Client: An aspartate on a strand of my target lies within reach of two antibody side chains. The target is the sulfate transporter/anti sigma-factor antagonist sTAs from Rhodospirillales, and the binder is an Fv.

Target sequence: MARAPTVVIGFTGAATIRQADDIARQLKQALESSDRIEVDCSGLTEVDVAFIQLILAACKSAEAAGKVLSLSAPAGGALLEILTICGAQDGSRAQFWLEGRTA

Starting Fv: VH: EVQLVQSGAEVKEPGSSVKVSCKASGGTFSIYGISWVRQAPGQGLEWMGVIILKYDILNYAQKFQGRVTITADESTTTVYMELSSLRSDDTALYYCARGAHEGNVIIVGQQWFDPWGQGTLVTVSS VL: AIRMTQSPSSLSASVGDRVTITCRASQSILELLNWYQQKPGKAPKVLIYGASSLQSGVPSRFSGSGSGTDFTLTISRLQPEDFATYYCQQNFNDEPSFGGGTKVEIK

The two are predicted to dock like this:
Amino acid sequence: MARAPTVVIGFTGAATIRQADDIARQLKQALESSDRIEVDCSGLTEVDVAFIQLILAACKSAEAAGKVLSLSAPAGGALLEILTICGAQDGSRAQFWLEGRTA
Amino acid sequence: EVQLVQSGAEVKEPGSSVKVSCKASGGTFSIYGISWVRQAPGQGLEWMGVIILKYDILNYAQKFQGRVTITADESTTTVYMELSSLRSDDTALYYCARGAHEGNVIIVGQQWFDPWGQGTLVTVSS
Amino acid sequence: AIRMTQSPSSLSASVGDRVTITCRASQSILELLNWYQQKPGKAPKVLIYGASSLQSGVPSRFSGSGSGTDFTLTISRLQPEDFATYYCQQNFNDEPSFGGGTKVEIK
């Protein structure tokens, strides 16, 4: 019965280099407080490569700590657009970005 | 600038139920939690439960499990709290409160409360 | 639920005094601790979130500190409008809970 609750991290509006420090801090806090983290990118309207790098870094941190980090839904909108430009959807993490968790 | 406006004061008999409304205006409704917190006369604050529509979250404090029901009507951006089997020690001010967040990141379920409704006094006659 | 123990339950102070209120959690809550001010007949108002982050519009004489189980709210120079009841609240898990409150009264 005792399971760590899943922490959901929602992003709204812009997630770019300008928000990178705040996003990094809050991702770290979420990883410290739970073994299962779900990232909801559905509210993003502006994304850049900095956000992609922050999420990938969080994935590596979760793996190193034996924790699970997933998307709540497959990448879409502004996020998918940046992933396509960067070619990241063809990389080693393509399944993470494109097959996210449906609710 | 979100505002929470609650329904008016109620006087109830023991054994009955009360349903308090909380209408949210301004800002996004479904992604933030709306919690209910009560305060008996001269007493502290007591969290009762939360609803978060986007994530299908509905959590109740263990003390109120089985007596409290929180529902929402997204079309009117209104949340309702119903407390059943009322007794005299349920006399309290009932607040709704919205979960708050920092910047463009929302950690669901780890929110503080801002803003609060004005409170609804429920008096259970003895 | 996580028990939050506030002390003192009440205190008397003069304008200009430095006031310290403490809050202890029954288990580690990291820095997931918030402080509220409530004046008679009014809803609570958040002062501090995340143990030490000052809410916009709150005077800088309010400060918060602590992590783990022990937390402190400090008012550096008490003003007439600061006479109120103060509550801590943890948001670490899915059942938030409040401390019992600290009433700050004029001496």

How do they meet?

Consultant: Numbering sequentially along each chain, that aspartate is target D40, which forms a salt bridge with VH K54 and a hydrogen bond with VH Y55. CDR-H3 pairs its backbone with target V8, G10 and T12 and rests side chains against the neighboring helix, which CDR-L1 also touches. All structures here are model-generated, and the effects on binding are predicted from them, not measured.

Client: With that design as the template, what does VH I107Y do?

Consultant: The model makes it far less likely to bind. This CDR-H3 isoleucine sits against target I9 on the strand and Q26 on the helix, and with tyrosine there is no reliable pose. The space between them probably cannot take a large ring.

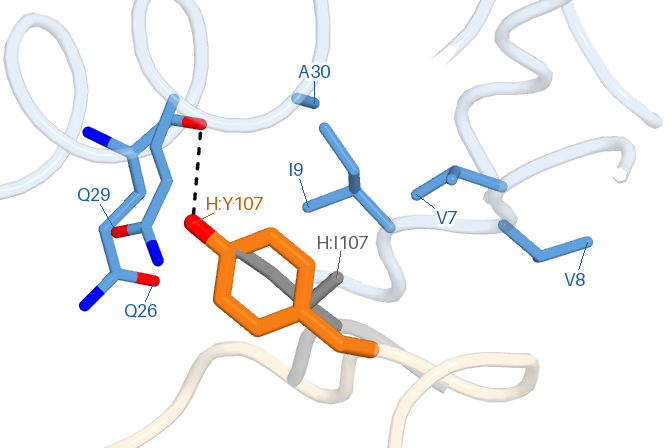
VH I107Y, with the old side chain gray, the new one orange, and target residues including I9, Q26 and A30 blue. Dashes in these pictures mark polar contacts in a single prediction; a bond that most other predictions lack is treated as absent in the text.

Client: What about VH Y55L, in CDR-H2?

Consultant: Binding is predicted to be less likely. Leucine still touches target V8 and D40 but cannot hydrogen-bond to the aspartate. VH K54 also loses its salt bridge and VH Q110 gains a hydrogen bond to target Q29, while VL L30 leaves target E32. The tyrosine may help organize the polar contacts around D40.

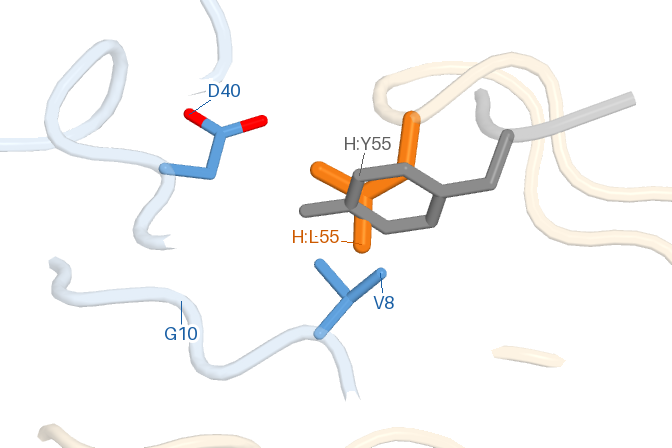
VH Y55L beside target V8, G10 and D40.

Client: And VH Q110R, in CDR-H3?

Consultant: By the model, it is more likely to bind, so it becomes the template. Arginine keeps glutamine's hydrogen bond to target S33. At target T12, VH I106 gains packing while VH N104 loses a hydrogen bond. That exchange does not clearly explain the gain.

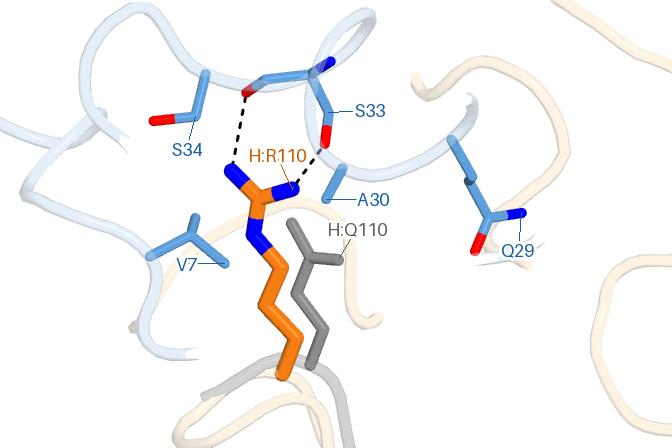
VH Q110R near target V7, Q29 and S33.

Client: How does VH Y55M fare?

Consultant: It is far less likely to bind in the model. Tyrosine's contacts with target V8 and D40 give way to an uncertain placement. Like leucine, methionine lacks both ring and hydroxyl, suggesting that hydrophobicity alone is insufficient. Why it suffers more is unclear.

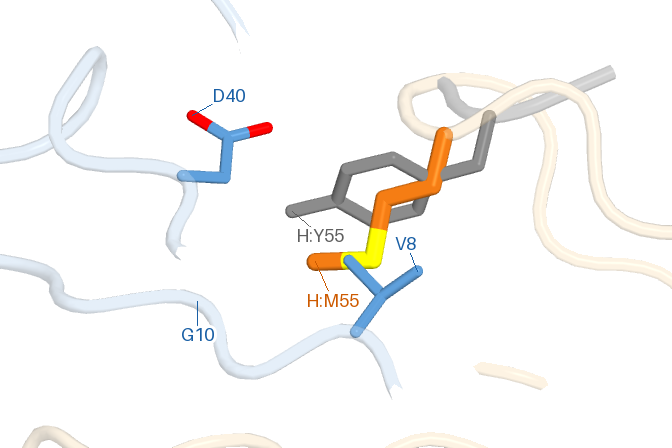
VH Y55M with target V8, G10 and D40.

Client: What happens with VH I107L+R110P?

Consultant: Predicted binding becomes much less likely. In the template, VH I107 grazes target V7, V8 and Q26, and VH R110 hydrogen-bonds to target S33. The variant has no dependable pose. Proline cannot make that side-chain bond and may distort the loop, while leucine branches differently, but their effects cannot be separated.

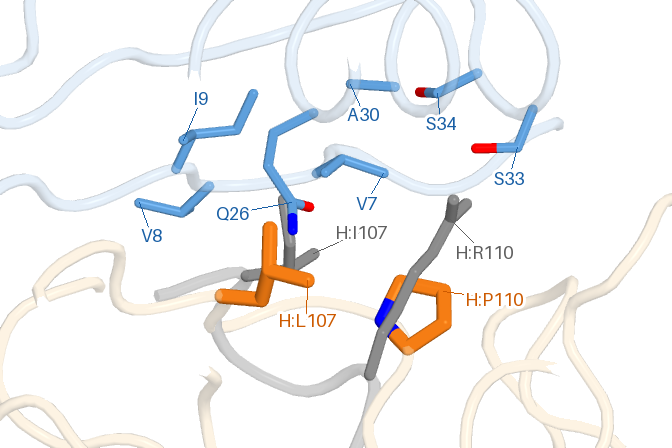
VH I107L+R110P among target V7, V8, I9, Q26 and S33.

Client: What does a round with VL L32Y show?

Consultant: The modelled chance of binding is about the same, and the template stays. In CDR-L1, leucine rests against target Q29, whereas tyrosine only brushes Q29, A30 and S33. It seems an even trade along the helix.

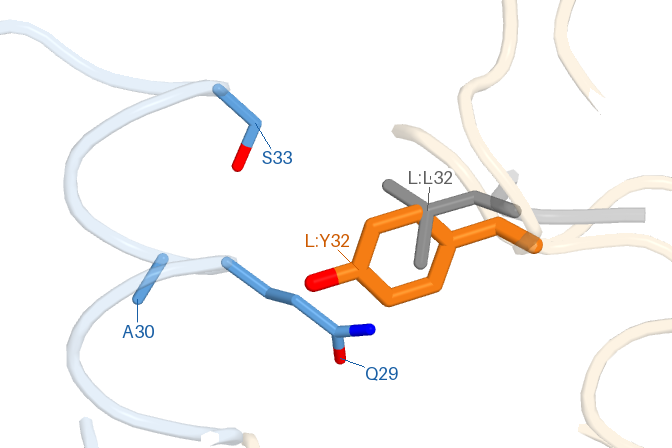
VL L32Y beside target Q29, A30 and S33.

Client: And VH E102T?

Consultant: That design is far less likely to bind, by the model. This CDR-H3 glutamate forms a salt bridge with target R25 and a backbone hydrogen bond with Q26, despite the like charge of D22 nearby. Threonine holds no steady contact, and packing by VH I106 and VL L32 also disappears. The salt bridge apparently outweighs any repulsion.

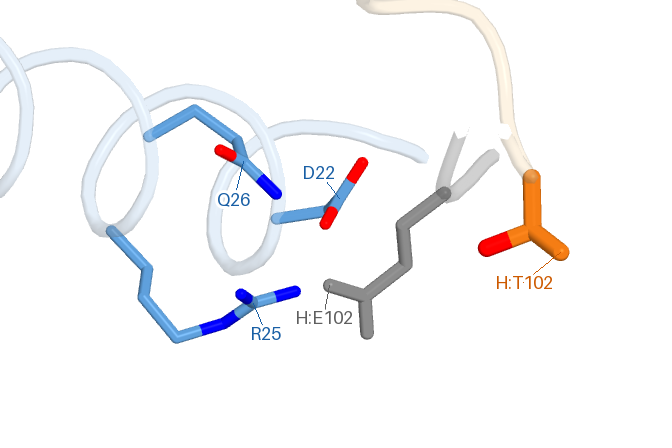
VH E102T near target D22, R25 and Q26.

Client: What comes of VH G109L+Q111D?

Consultant: The model rates the pair more likely to bind, and both join the template. Neither CDR-H3 position steadily touches the target, before or after. Elsewhere, VH N104 regains its hydrogen bond to target T12 and VH V105 gains packing against target I9, while VH I106 leaves target T12 and VL L32 leaves target Q29. The loop may settle differently, though neither mutation can be credited alone.

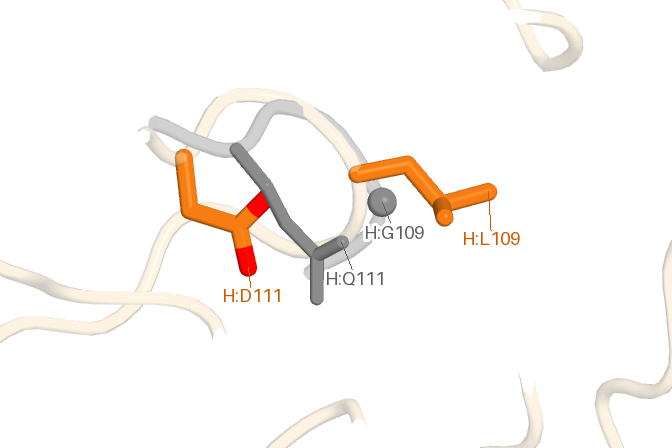
VH G109L+Q111D, with no target residue close enough to draw.

Client: How about VH E102Y?

Consultant: Binding is far less likely, according to the prediction. Glutamate's links to target R25 and Q26 are replaced by no trustworthy pose. Small threonine and large tyrosine both fare badly, which points to a need for the negative charge.

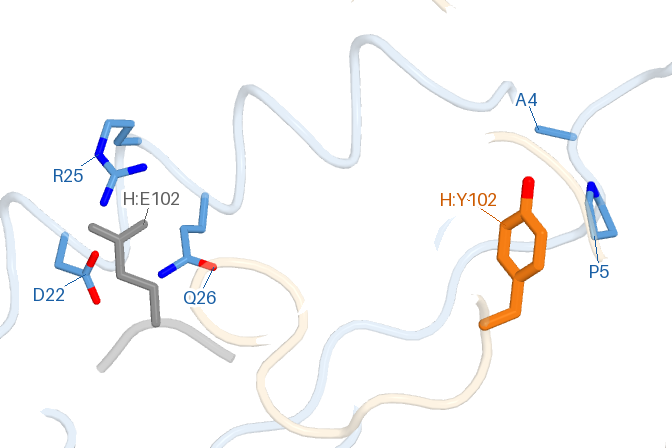
VH E102Y laid onto the template's pose, near target D22, R25 and Q26.

Client: And VH V108I + VL D94F?

Consultant: Together they are much less likely to bind, by the model. VH V108 pairs backbones with target V8 and packs against it, while VL D94 in CDR-L3 skims target P5. The variant cannot be placed with confidence. Added bulk could disturb the strand pairing, but either mutation might be responsible.

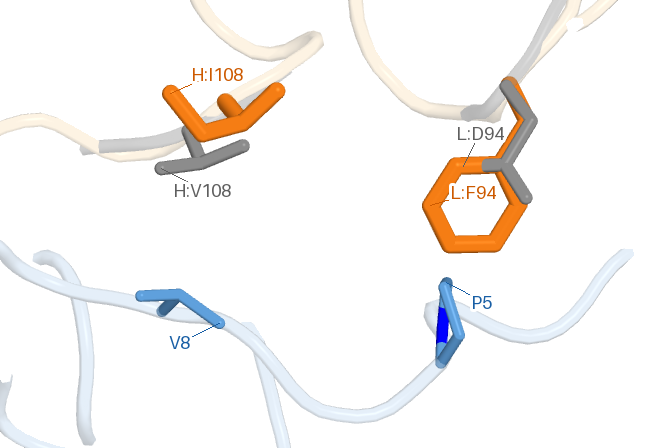
VH V108I + VL D94F laid onto the template's pose, with target P5 and V8.

Client: What does VL L30I change?

Consultant: The predicted likelihood of binding hardly moves, so leucine stays. Isoleucine keeps the contact with target S33 and adds E32. VL L32 returns to target Q29, but VH Y55 loses its packing against target D40. Either aliphatic shape seems acceptable here.

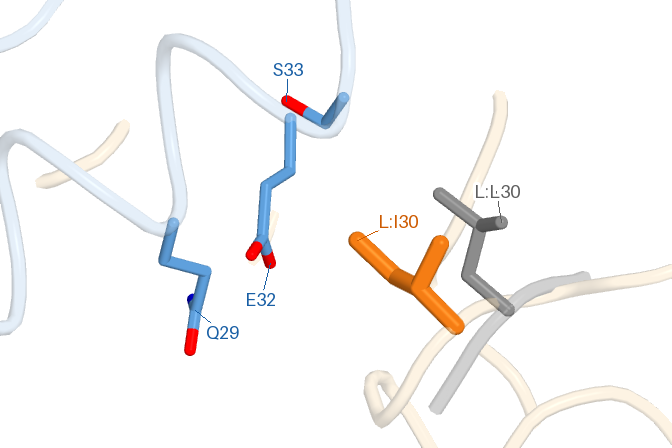
VL L30I beside target Q29, E32 and S33.

Client: What about VH Y55R+V105A?

Consultant: The model finds this far less likely to bind. VH V105 normally nestles among target I9, F11, I23 and Q26, and VH Y55 engages target V8 and D40. No convincing pose remains. Alanine probably underfills that largely hydrophobic patch, although earlier rounds suggest that losing the tyrosine could be enough.

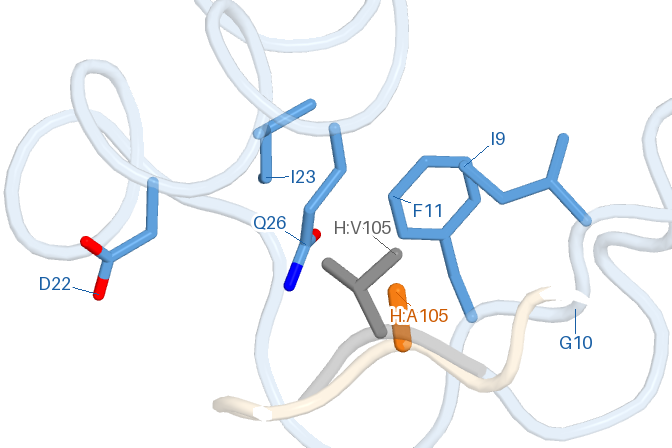
VH V105A among target I9, F11, I23 and Q26.

Client: And VH T28S + VL L32F?

Consultant: This pair is more likely to bind in the model, and both are carried forward. VH position 28, in CDR-H1, has no steady target contact either way. VL L32 has none in this template, whereas phenylalanine lies against target S33. The ring's reach is a plausible cause, but it is not tested alone, and tyrosine there made little difference on an earlier template.

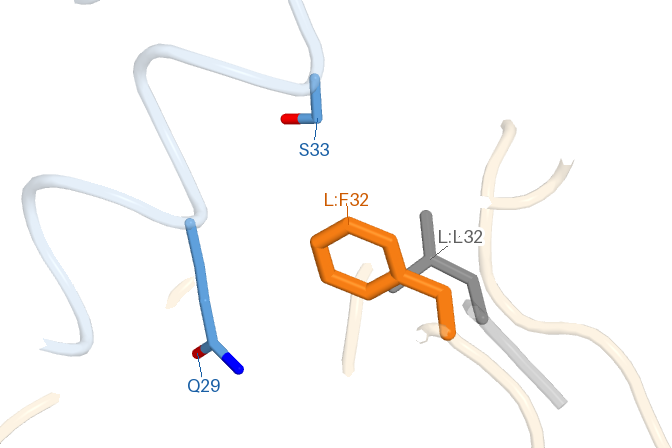
VL L32F near target Q29 and S33.

Client: How does VH V105P+R110D do?

Consultant: Its modelled chance of binding falls sharply. In the template, VH V105 fills the hydrophobic patch and VH R110 lightly touches target V7 and S33. The variant's placement is uncertain. Proline could bend the paired backbone, and aspartate reverses a charge near the helix carrying target E32, so either may contribute.

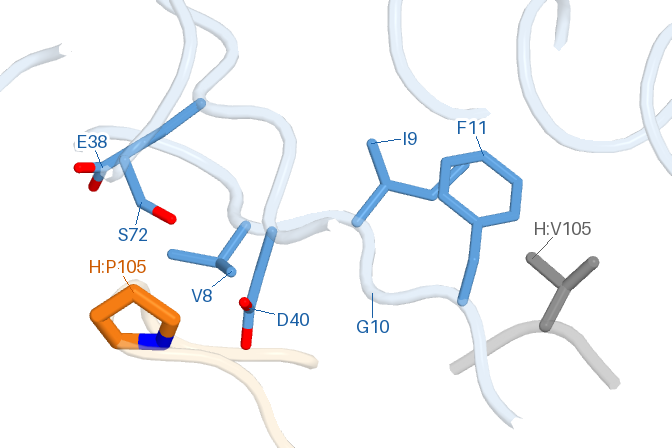
VH V105P laid onto the template's pose, with target residues including I9, G10 and F11.

Client: What of VH K54P + VL F32D?

Consultant: By the model, it is far less likely to bind. The lysine bridges to target D40 and hydrogen-bonds to S42, and the phenylalanine covers target S33. No reliable pose emerges without them. Proline removes a complementary charge and aspartate replaces a packing ring, with the share of each unknown.

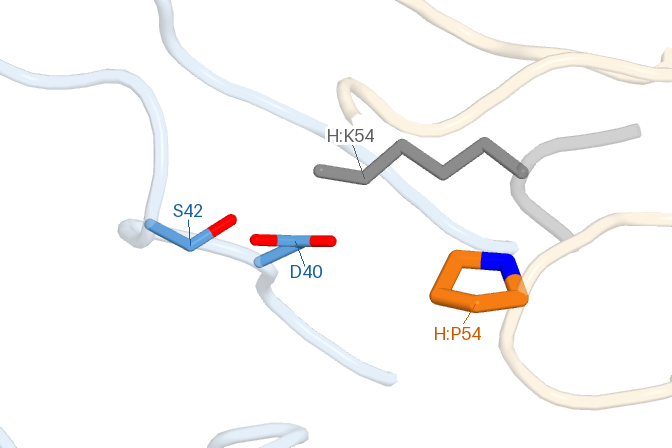
VH K54P beside target D40 and S42.

Client: And VH K54L+Y55S?

Consultant: The prediction makes binding much less likely. These CDR-H2 residues together contact target V8, D40 and S42, and their replacements yield no credible pose. Leucine is uncharged and serine is short, so the aspartate probably loses both partners.

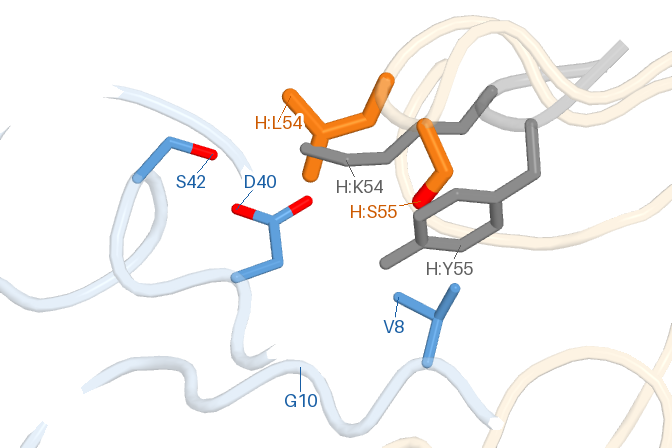
VH K54L+Y55S near target V8, G10, D40 and S42.

Client: Which design comes out best?

Consultant: The one carrying VH T28S+G109L+Q110R+Q111D and VL L32F. By the model, it is far more likely to bind than the starting Fv, and its interface is confidently predicted.

Final Fv: VH: EVQLVQSGAEVKEPGSSVKVSCKASGGSFSIYGISWVRQAPGQGLEWMGVIILKYDILNYAQKFQGRVTITADESTTTVYMELSSLRSDDTALYYCARGAHEGNVIIVLRDWFDPWGQGTLVTVSS VL: AIRMTQSPSSLSASVGDRVTITCRASQSILEFLNWYQQKPGKAPKVLIYGASSLQSGVPSRFSGSGSGTDFTLTISRLQPEDFATYYCQQNFNDEPSFGGGTKVEIK

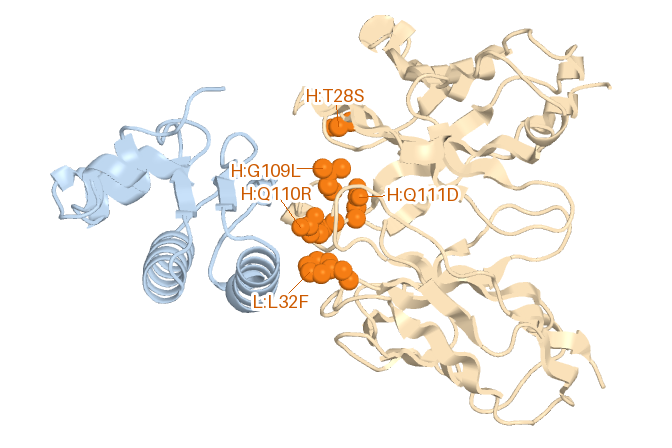
The whole final complex, with the target pale blue, the binder pale orange, and side chains that differ from the start as orange spheres.

Client: So what does this target want from a binder?

Consultant: The predictions favor a CDR-H3 that runs along the target's strand, with the backbones of VH N104, I106 and V108 pairing with target T12, G10 and V8. Compact, branched hydrophobic side chains at VH 105 and 107 fit between strand and helix. Around that core, they favor glutamate at VH 102 for target R25, and lysine at VH 54 with tyrosine at VH 55 for target D40.

The predicted gains come at the margins: arginine at VH 110, leucine and aspartate together on either side of it, and phenylalanine at VL 32 in company with serine at VH 28. VL 30 accepts leucine or isoleucine.

The model argues most directly against tyrosine at VH 107, neutral replacements at VH 102, and purely hydrophobic replacements at VH 55. Prolines in the contacting loops and changes at VH 54, 105 or 108 also look risky, though that evidence comes only from paired mutations.